Side-chain changes in a minibinder against a DUF4440 domain-containing protein

The site on this DUF4440 domain-containing protein posed a problem of mixed chemistry. Aromatic and aliphatic side chains lay among arginines, glutamines and loops containing serine and proline, and a binder that covers such a surface displaces water from polar and nonpolar groups alike. Variants of a 64-residue helical minibinder were compared here, each against the best design so far, termed the reference. All structures were predicted, and every change in binding was computed from them rather than measured.

The target sequence was: MTPFEHDIIDIHIALEKWLGAGEGNIDALLARFQPNFLMVPPSGAHLNHDALVRFLHAQRGSRPGLKIIIDELATIQSWDNGAVLHYRETQTRPDQPVNVRWSTAVLNRDGEKISWRLLHETAQP

The starting binder, and first reference, was: NEEYLFIIDLGQITVKNGVMSEAYREKMKTTLEKLKAKVDAGATPEEIDKEYREALHLIGPYFV

The predicted pose of the binder on its target:
């Protein structure tokens, strides 16, 4: 796996702990996103960095038993300091319907540091 | 306060645009209406907590 692909796995491990149990270092998690980050989640909202910060704080521990599985991970295009990746995210919780989404992410690299520029997600019915 | 209004706004977007069963959409809409009514009435955080937690629970899967 490339450093970009590893970071996709690692950030979802951190999100699983934060959303599921309210655990982990939220400042470290949020530092992975660039100041000009834009996210379009399955709701169709546009979340900038500030909105993501507020939403993640509000969602601390909100999904007990959450499990996140990343698969179908593919690098669509890459260059010296960035990549576009595509992947599937499957979220499960006890007694809840399975939640599946497909994601396109734009990541950058500065030395060893990977940072998130853009995330666009489409729900799979 | 501003945080409750922020969550209500995100929830209303989700009710309008999200792909969900009509039963789930109706539950989300009703929960957000109750939350908004309490916020507009100046209810304390303790008085709002149940609706706020329920709203967060319902909308979360459509964001992160």
């Amino acid at each position: 796996m490339t450093p970009f692909e590893h970071d996709i796995i690692d950030i979802h491990i951190a999100l699983e702990k934060w959303l599921g149990a309210g655990e982990g270092n939220i400042d470290a998690l949020l530092a992975r996103f660039q100041p000009n980050f834009l996210m379009v989640p399955p709701s169709g909202a546009h979340l900038n960095h500030d909105a993501l910060v507020r939403f993640l704080h509000a969602q601390r521990g909100s999904r007990p038993g959450l499990k996140i599985i990343i698969d179908e991970l593919a690098t669509i295009q890459s260059w010296d300091n960035g990549a576009v990746l595509h992947y599937r995210e499957t979220q499960t919780r006890p007694d809840q319907p399975v939640n599946v989404r497909w994601s396109t992410a734009v990541l950058n690299r500065d030395g060893e540091k990977i940072s998130w520029r853009l995330l666009h997600e489409t729900a799979q019915p | 306060n501003e945080e409750y209004l922020f969550i209500i706004d995100l929830g209303q977007i989700t009710v309008k645009n999200g792909v969900m069963s009509e039963a789930y959409r109706e539950k989300m809409k009703t929960t957000l209406e109750k939350l908004k009514a309490k916020v507009d009435a100046g209810a304390t955080p303790e008085e709002i907590d149940k609706e706020y937690r329920e709203a967060l629970h319902l909308i979360g899967p459509y964001f992160v």

Tryptophan in place of Phe6, in the binder's first helix, was predicted to weaken binding. The phenylalanine had rested against target Ala51, Arg54 and Phe55. The variant could not be placed reliably on the target, so a poor fit of the larger ring was only a possible explanation.

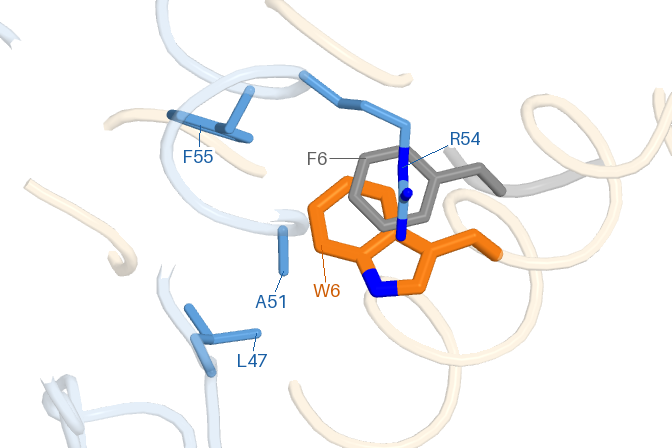
Tryptophan in place of binder Phe6 near target Ala51, Arg54 and Phe55, with the old side chain gray, the new one orange and target residues blue. Each close-up shows one of several predicted models, with close polar atoms joined by dashes; only those that persist from model to model count as bonds in the text.

Serine in place of His57, in the third helix, was predicted to strengthen binding greatly. The histidine had hydrogen-bonded to the backbone of target Ser62, whereas the serine bonded to target Arg93. Binder Leu56 gained packing against target Gln59, although the backbone of binder Pro61 lost a hydrogen bond to target Asn99. The smaller side chain may have let the helix settle more favorably. This variant became the reference.

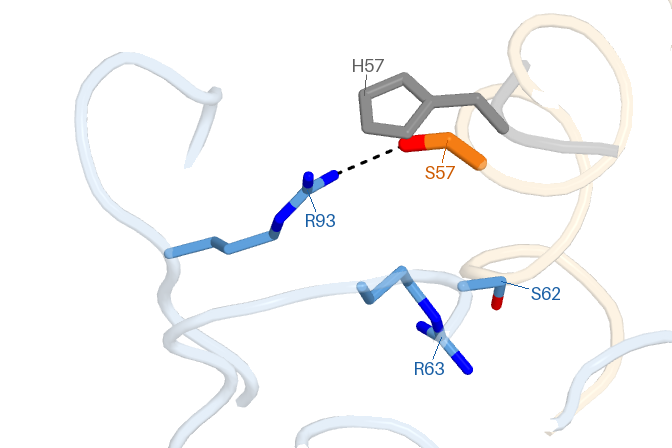
Serine in place of binder His57, with target Ser62, Arg63 and Arg93.

With histidine in place of Tyr24, in the second helix, binding was predicted to weaken. The tyrosine had lain against target Pro97, while the histidine kept no consistent contact. Aromatic rings often pack well on proline, and the smaller, more polar imidazole probably served less well.

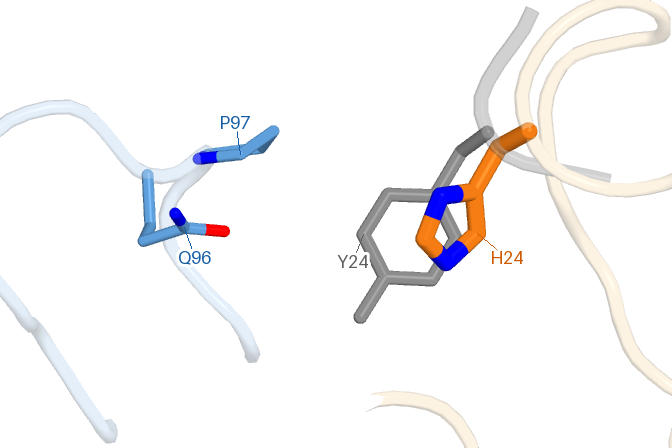
Histidine in place of binder Tyr24, with target Gln96 and Pro97.

Glutamine in place of Ser57 was predicted to weaken binding sharply. Like the earlier histidine, it bonded to the backbone of target Ser62 instead of to Arg93. Binder Leu56 and Pro61 also lost their packing against target Gln59 and Arg63, respectively. Together, the three residues tried suggested that a short polar side chain suited this position.

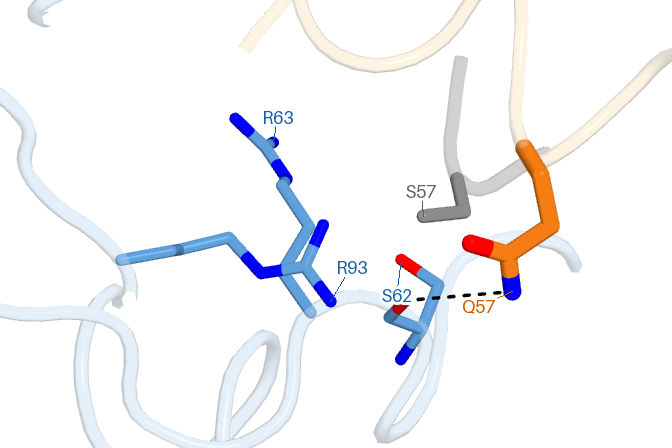
Glutamine in place of binder Ser57, with target Ser62, Arg63 and Arg93.

Tyrosine in place of Phe6 gave much weaker predicted binding. It hydrogen-bonded to the backbone of target Ala51 and still touched Arg54, but no longer packed against Ala51 or Phe55. Binder Leu10 and Ile13 also lost contact with target Leu47 and Ala45. Satisfying the hydroxyl may have drawn the ring off the nonpolar surface.

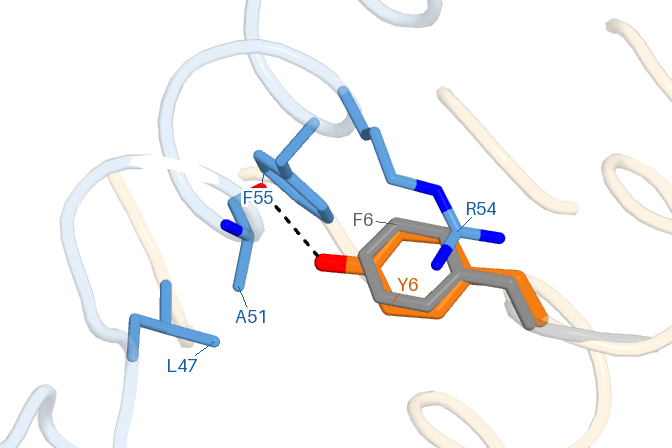
Tyrosine in place of binder Phe6, with target Leu47, Ala51, Arg54 and Phe55.

Tyrosine in place of Phe63, at the end of the third helix, was predicted to weaken binding greatly. The phenylalanine had nestled among target Pro41, Ser43, Ala45, Leu47 and Phe55, its backbone bonded to Arg101. No dependable binding geometry emerged for the variant, so contacts could not explain the loss.

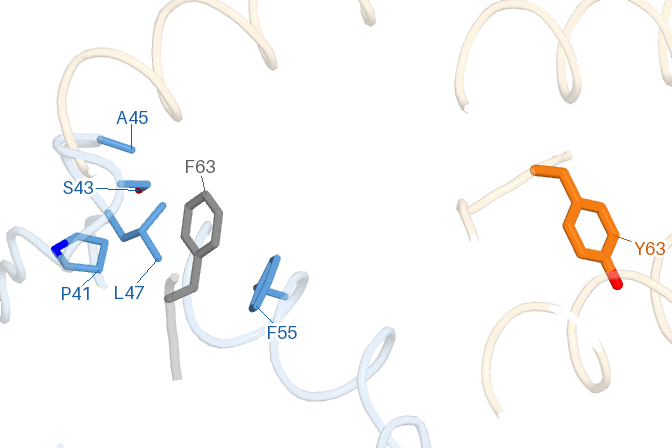
Tyrosine in place of binder Phe63, laid onto the reference pose, with target Pro41, Ser43, Ala45, Leu47 and Phe55.

For histidine in place of Phe63, the prediction was also a large weakening. The binder's placement was again uncertain, although a smaller, more polar ring might be expected to cover this largely nonpolar patch poorly.

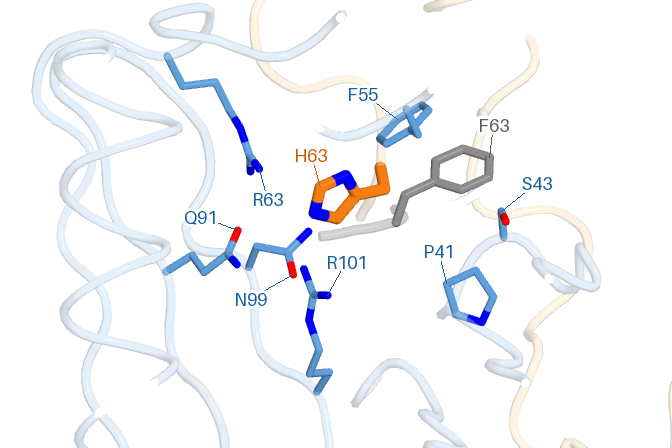
Histidine in place of binder Phe63, laid onto the reference pose, with target Pro41, Ser43, Phe55 and Arg101.

Glutamine in place of Phe6 was predicted to weaken binding markedly. Like tyrosine, it bonded to the backbone of target Ala51 and gave up packing against Ala51 and Phe55. Binder Glu3 lost its salt bridge to target Arg54, and binder Ser57 its bond to target Arg93. A hydrogen bond at position 6 seemed a poor exchange for a well-seated phenyl ring.

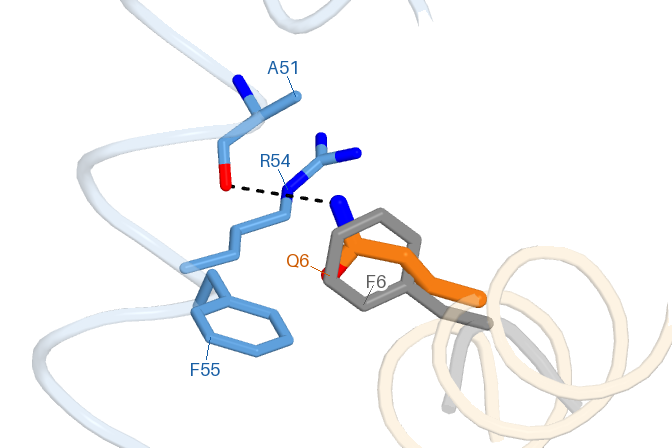
Glutamine in place of binder Phe6, with target Ala51, Arg54 and Phe55.

With valine in place of Ile59, in the third helix, predicted binding weakened greatly. Both residues touched target Phe55, but binder Ile13 and Tyr62 lost packing against target Ala45 and Ser43, while contacts formed with target Met39 and Asn99. Removing one carbon may have shifted the binder, though these mixed changes did not clearly explain so large an effect.

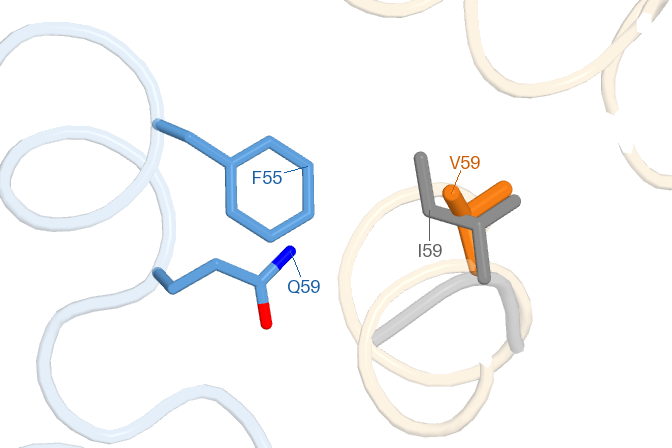
Valine in place of binder Ile59, with target Phe55 and Gln59.

Alanine in place of Thr14, in the first helix, was predicted to strengthen binding. The threonine had packed against target Ser43, which the alanine only grazed. Binder Ile7, Ile13 and Val19 gained contacts with target Ala58, Ser43 and Ala123, respectively, while binder Tyr62 and Phe63 lost packing against target Ser43 and Leu47. Alanine favors helices, and its small size may have let neighboring residues approach the target. This variant, which retained Ser57, became the reference.

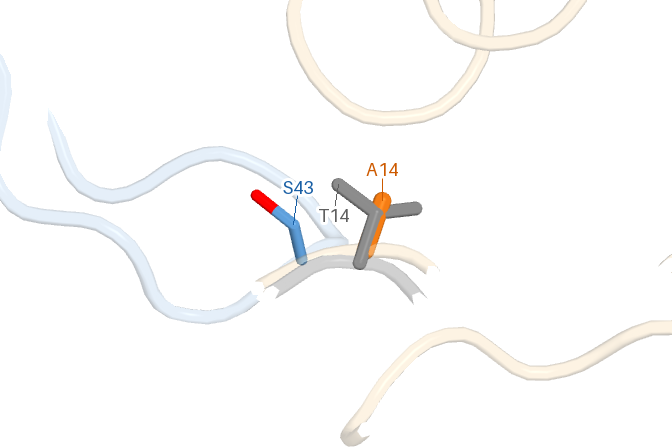
Alanine in place of binder Thr14, with target Ser43.

Glutamate in place of Ala23, in the second helix, left predicted binding essentially unchanged. Neither residue made a lasting contact with the target, so the added charge probably stayed in solvent.

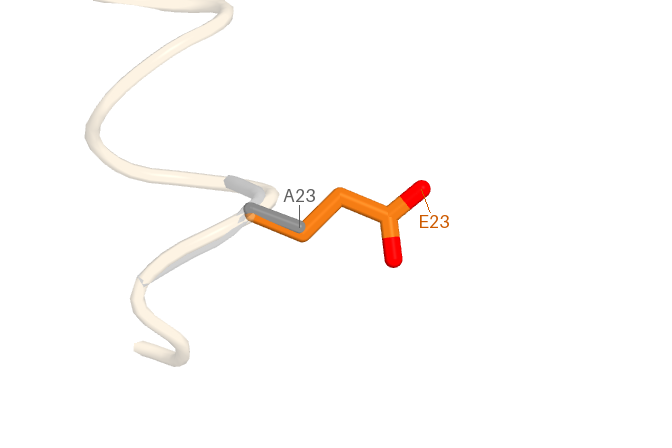
Glutamate in place of binder Ala23, with no target residue near enough to draw.

Histidine in place of the binder's Leu56, in the third helix, was predicted to weaken binding severely. The leucine had packed against target Ala58 and Gln59. The histidine lay against Phe55 and Ala58, kept the backbone bond to Gln59 and added a side-chain bond to it. However, binder Ile7 lost target Phe55 and Ala58, and binder Val64 lost target Leu19, suggesting that the ring disturbed nonpolar packing elsewhere.

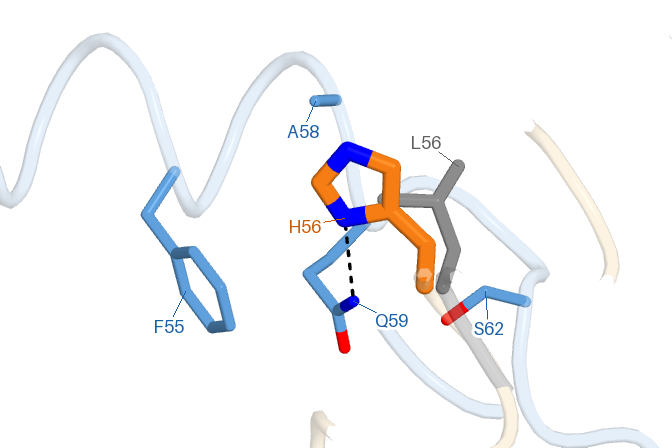
Histidine in place of binder Leu56, with target Phe55, Ala58 and Gln59.

Tyrosine in place of Ile13, in the first helix, made little difference to predicted binding. It kept the contacts with target Ser43 and Ala45, and both touched Gly44 and bonded to its backbone. These gains may have been offset by packing lost elsewhere, including that of binder Val19 against target Ala123.

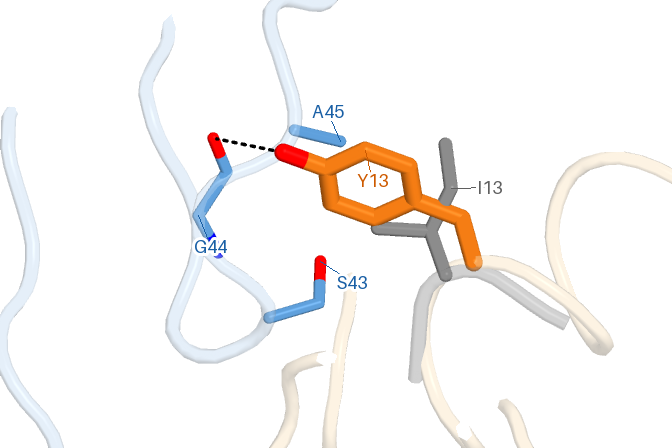
Tyrosine in place of binder Ile13, with target Ser43, Gly44 and Ala45.

Glutamate in place of Val64, the binder's C-terminal residue, was predicted to weaken binding greatly. The valine had sat against target Leu19, Phe55 and Leu56, its backbone bonded to Arg63 and Gln91. The glutamate formed a salt bridge with Arg63 and a backbone bond to Arg101, but lost both earlier bonds and the contact with target Leu56. The ion pair probably did not repay the cost of placing a charge among nonpolar groups.

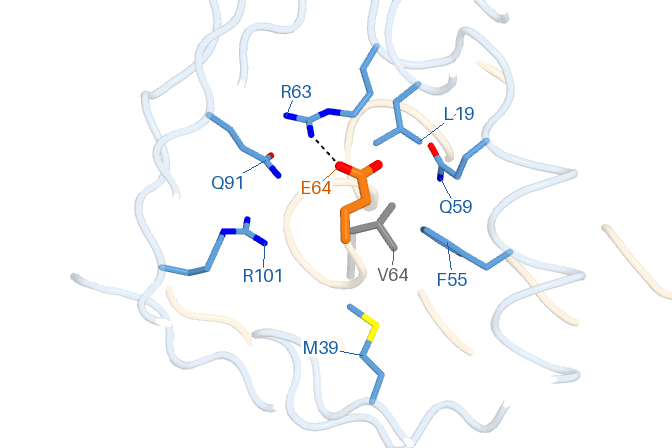
Glutamate in place of binder Val64, with target Leu19, Phe55, Arg63, Gln91 and Arg101.

With tryptophan in place of Glu3, in the first helix, binding was predicted to be much weaker. The salt bridge to target Arg54 gave way to packing against Arg54 and Ala58, while binder Ile7 and Leu56 lost packing against target Ala58 and Gln59. Charge pairing appeared more useful here than added bulk.

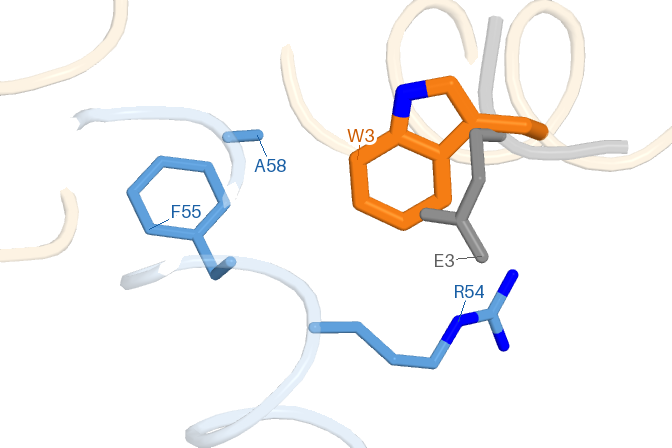
Tryptophan in place of binder Glu3, with target Arg54, Phe55 and Ala58.

Tyrosine in place of Phe63, now in the reference carrying Ala14, left predicted binding about the same. The ring kept its contacts with target Pro41, Ser43, Ala45 and Phe55, reached Leu47 and hydrogen-bonded to Ser43. Binder Tyr62 lost one bond to that serine, and binder Ile7 lost target Ala58. Only position 14 distinguished this variant from the earlier one with Tyr63, so tolerance of the hydroxyl appeared to depend on Ala14.

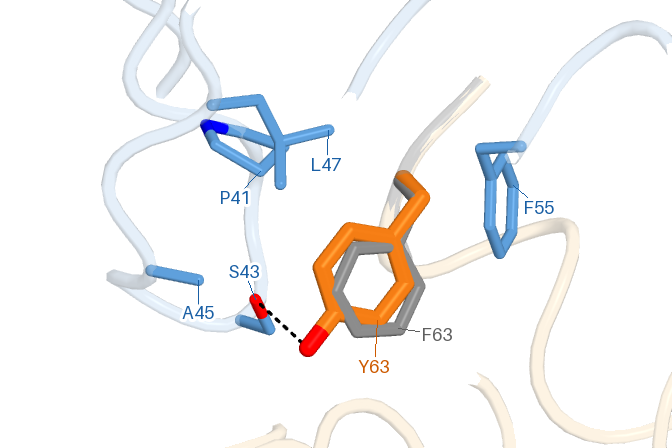
Tyrosine in place of binder Phe63, with target Pro41, Ser43, Ala45, Leu47 and Phe55.

Tyrosine in place of Glu2, near the binder's N-terminus, had no appreciable effect on predicted binding. Both side chains merely brushed target Arg54, consistent with a position at the rim of the interface.

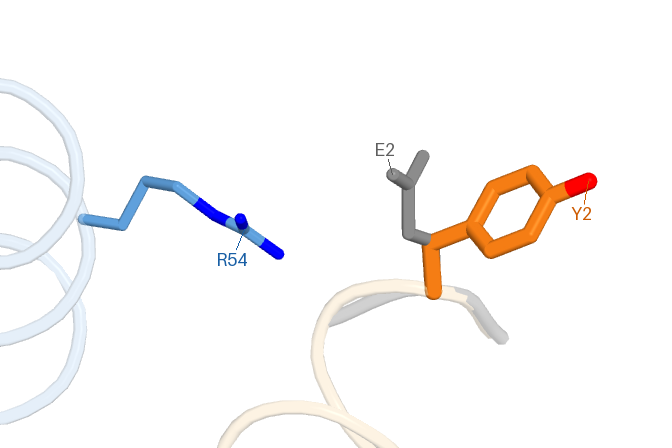
Tyrosine in place of binder Glu2, with target Arg54.

The best design overall carried serine in place of His57 and alanine in place of Thr14. Its interface was modelled with confidence, and it was predicted to bind much more strongly than the starting binder.

Its sequence was: NEEYLFIIDLGQIAVKNGVMSEAYREKMKTTLEKLKAKVDAGATPEEIDKEYREALSLIGPYFV

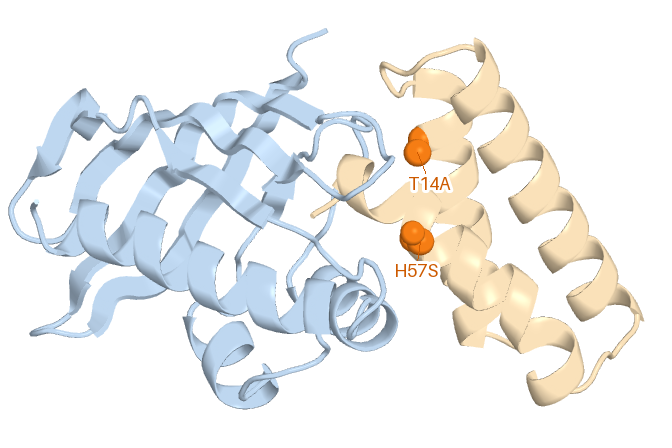
The final complex, with the target pale blue, the binder pale orange and the side chains that differ from the start as orange spheres.

The predictions favored a binder that surrounded target Phe55 with nonpolar side chains, here Phe6, Ile7, Leu10, Ile59, Phe63 and Val64, with binder Leu56 alongside. Among the residues tried, they preferred phenylalanine at position 6, leucine at 56, isoleucine at 59 and valine at 64. Position 63 suited phenylalanine and tolerated tyrosine only with Ala14. Around this core, they favored an acid at 3 for target Arg54, a small residue at 14 beside target Ser43, tyrosine at 24 on target Pro97 and serine at 57 for target Arg93. Positions 2, 13 and 23 each tolerated the one change tried. The predictions argued against enlarging position 6 or 57, shortening 59, and trading nonpolar packing for a hydrogen bond or salt bridge at 6, 56 or 64.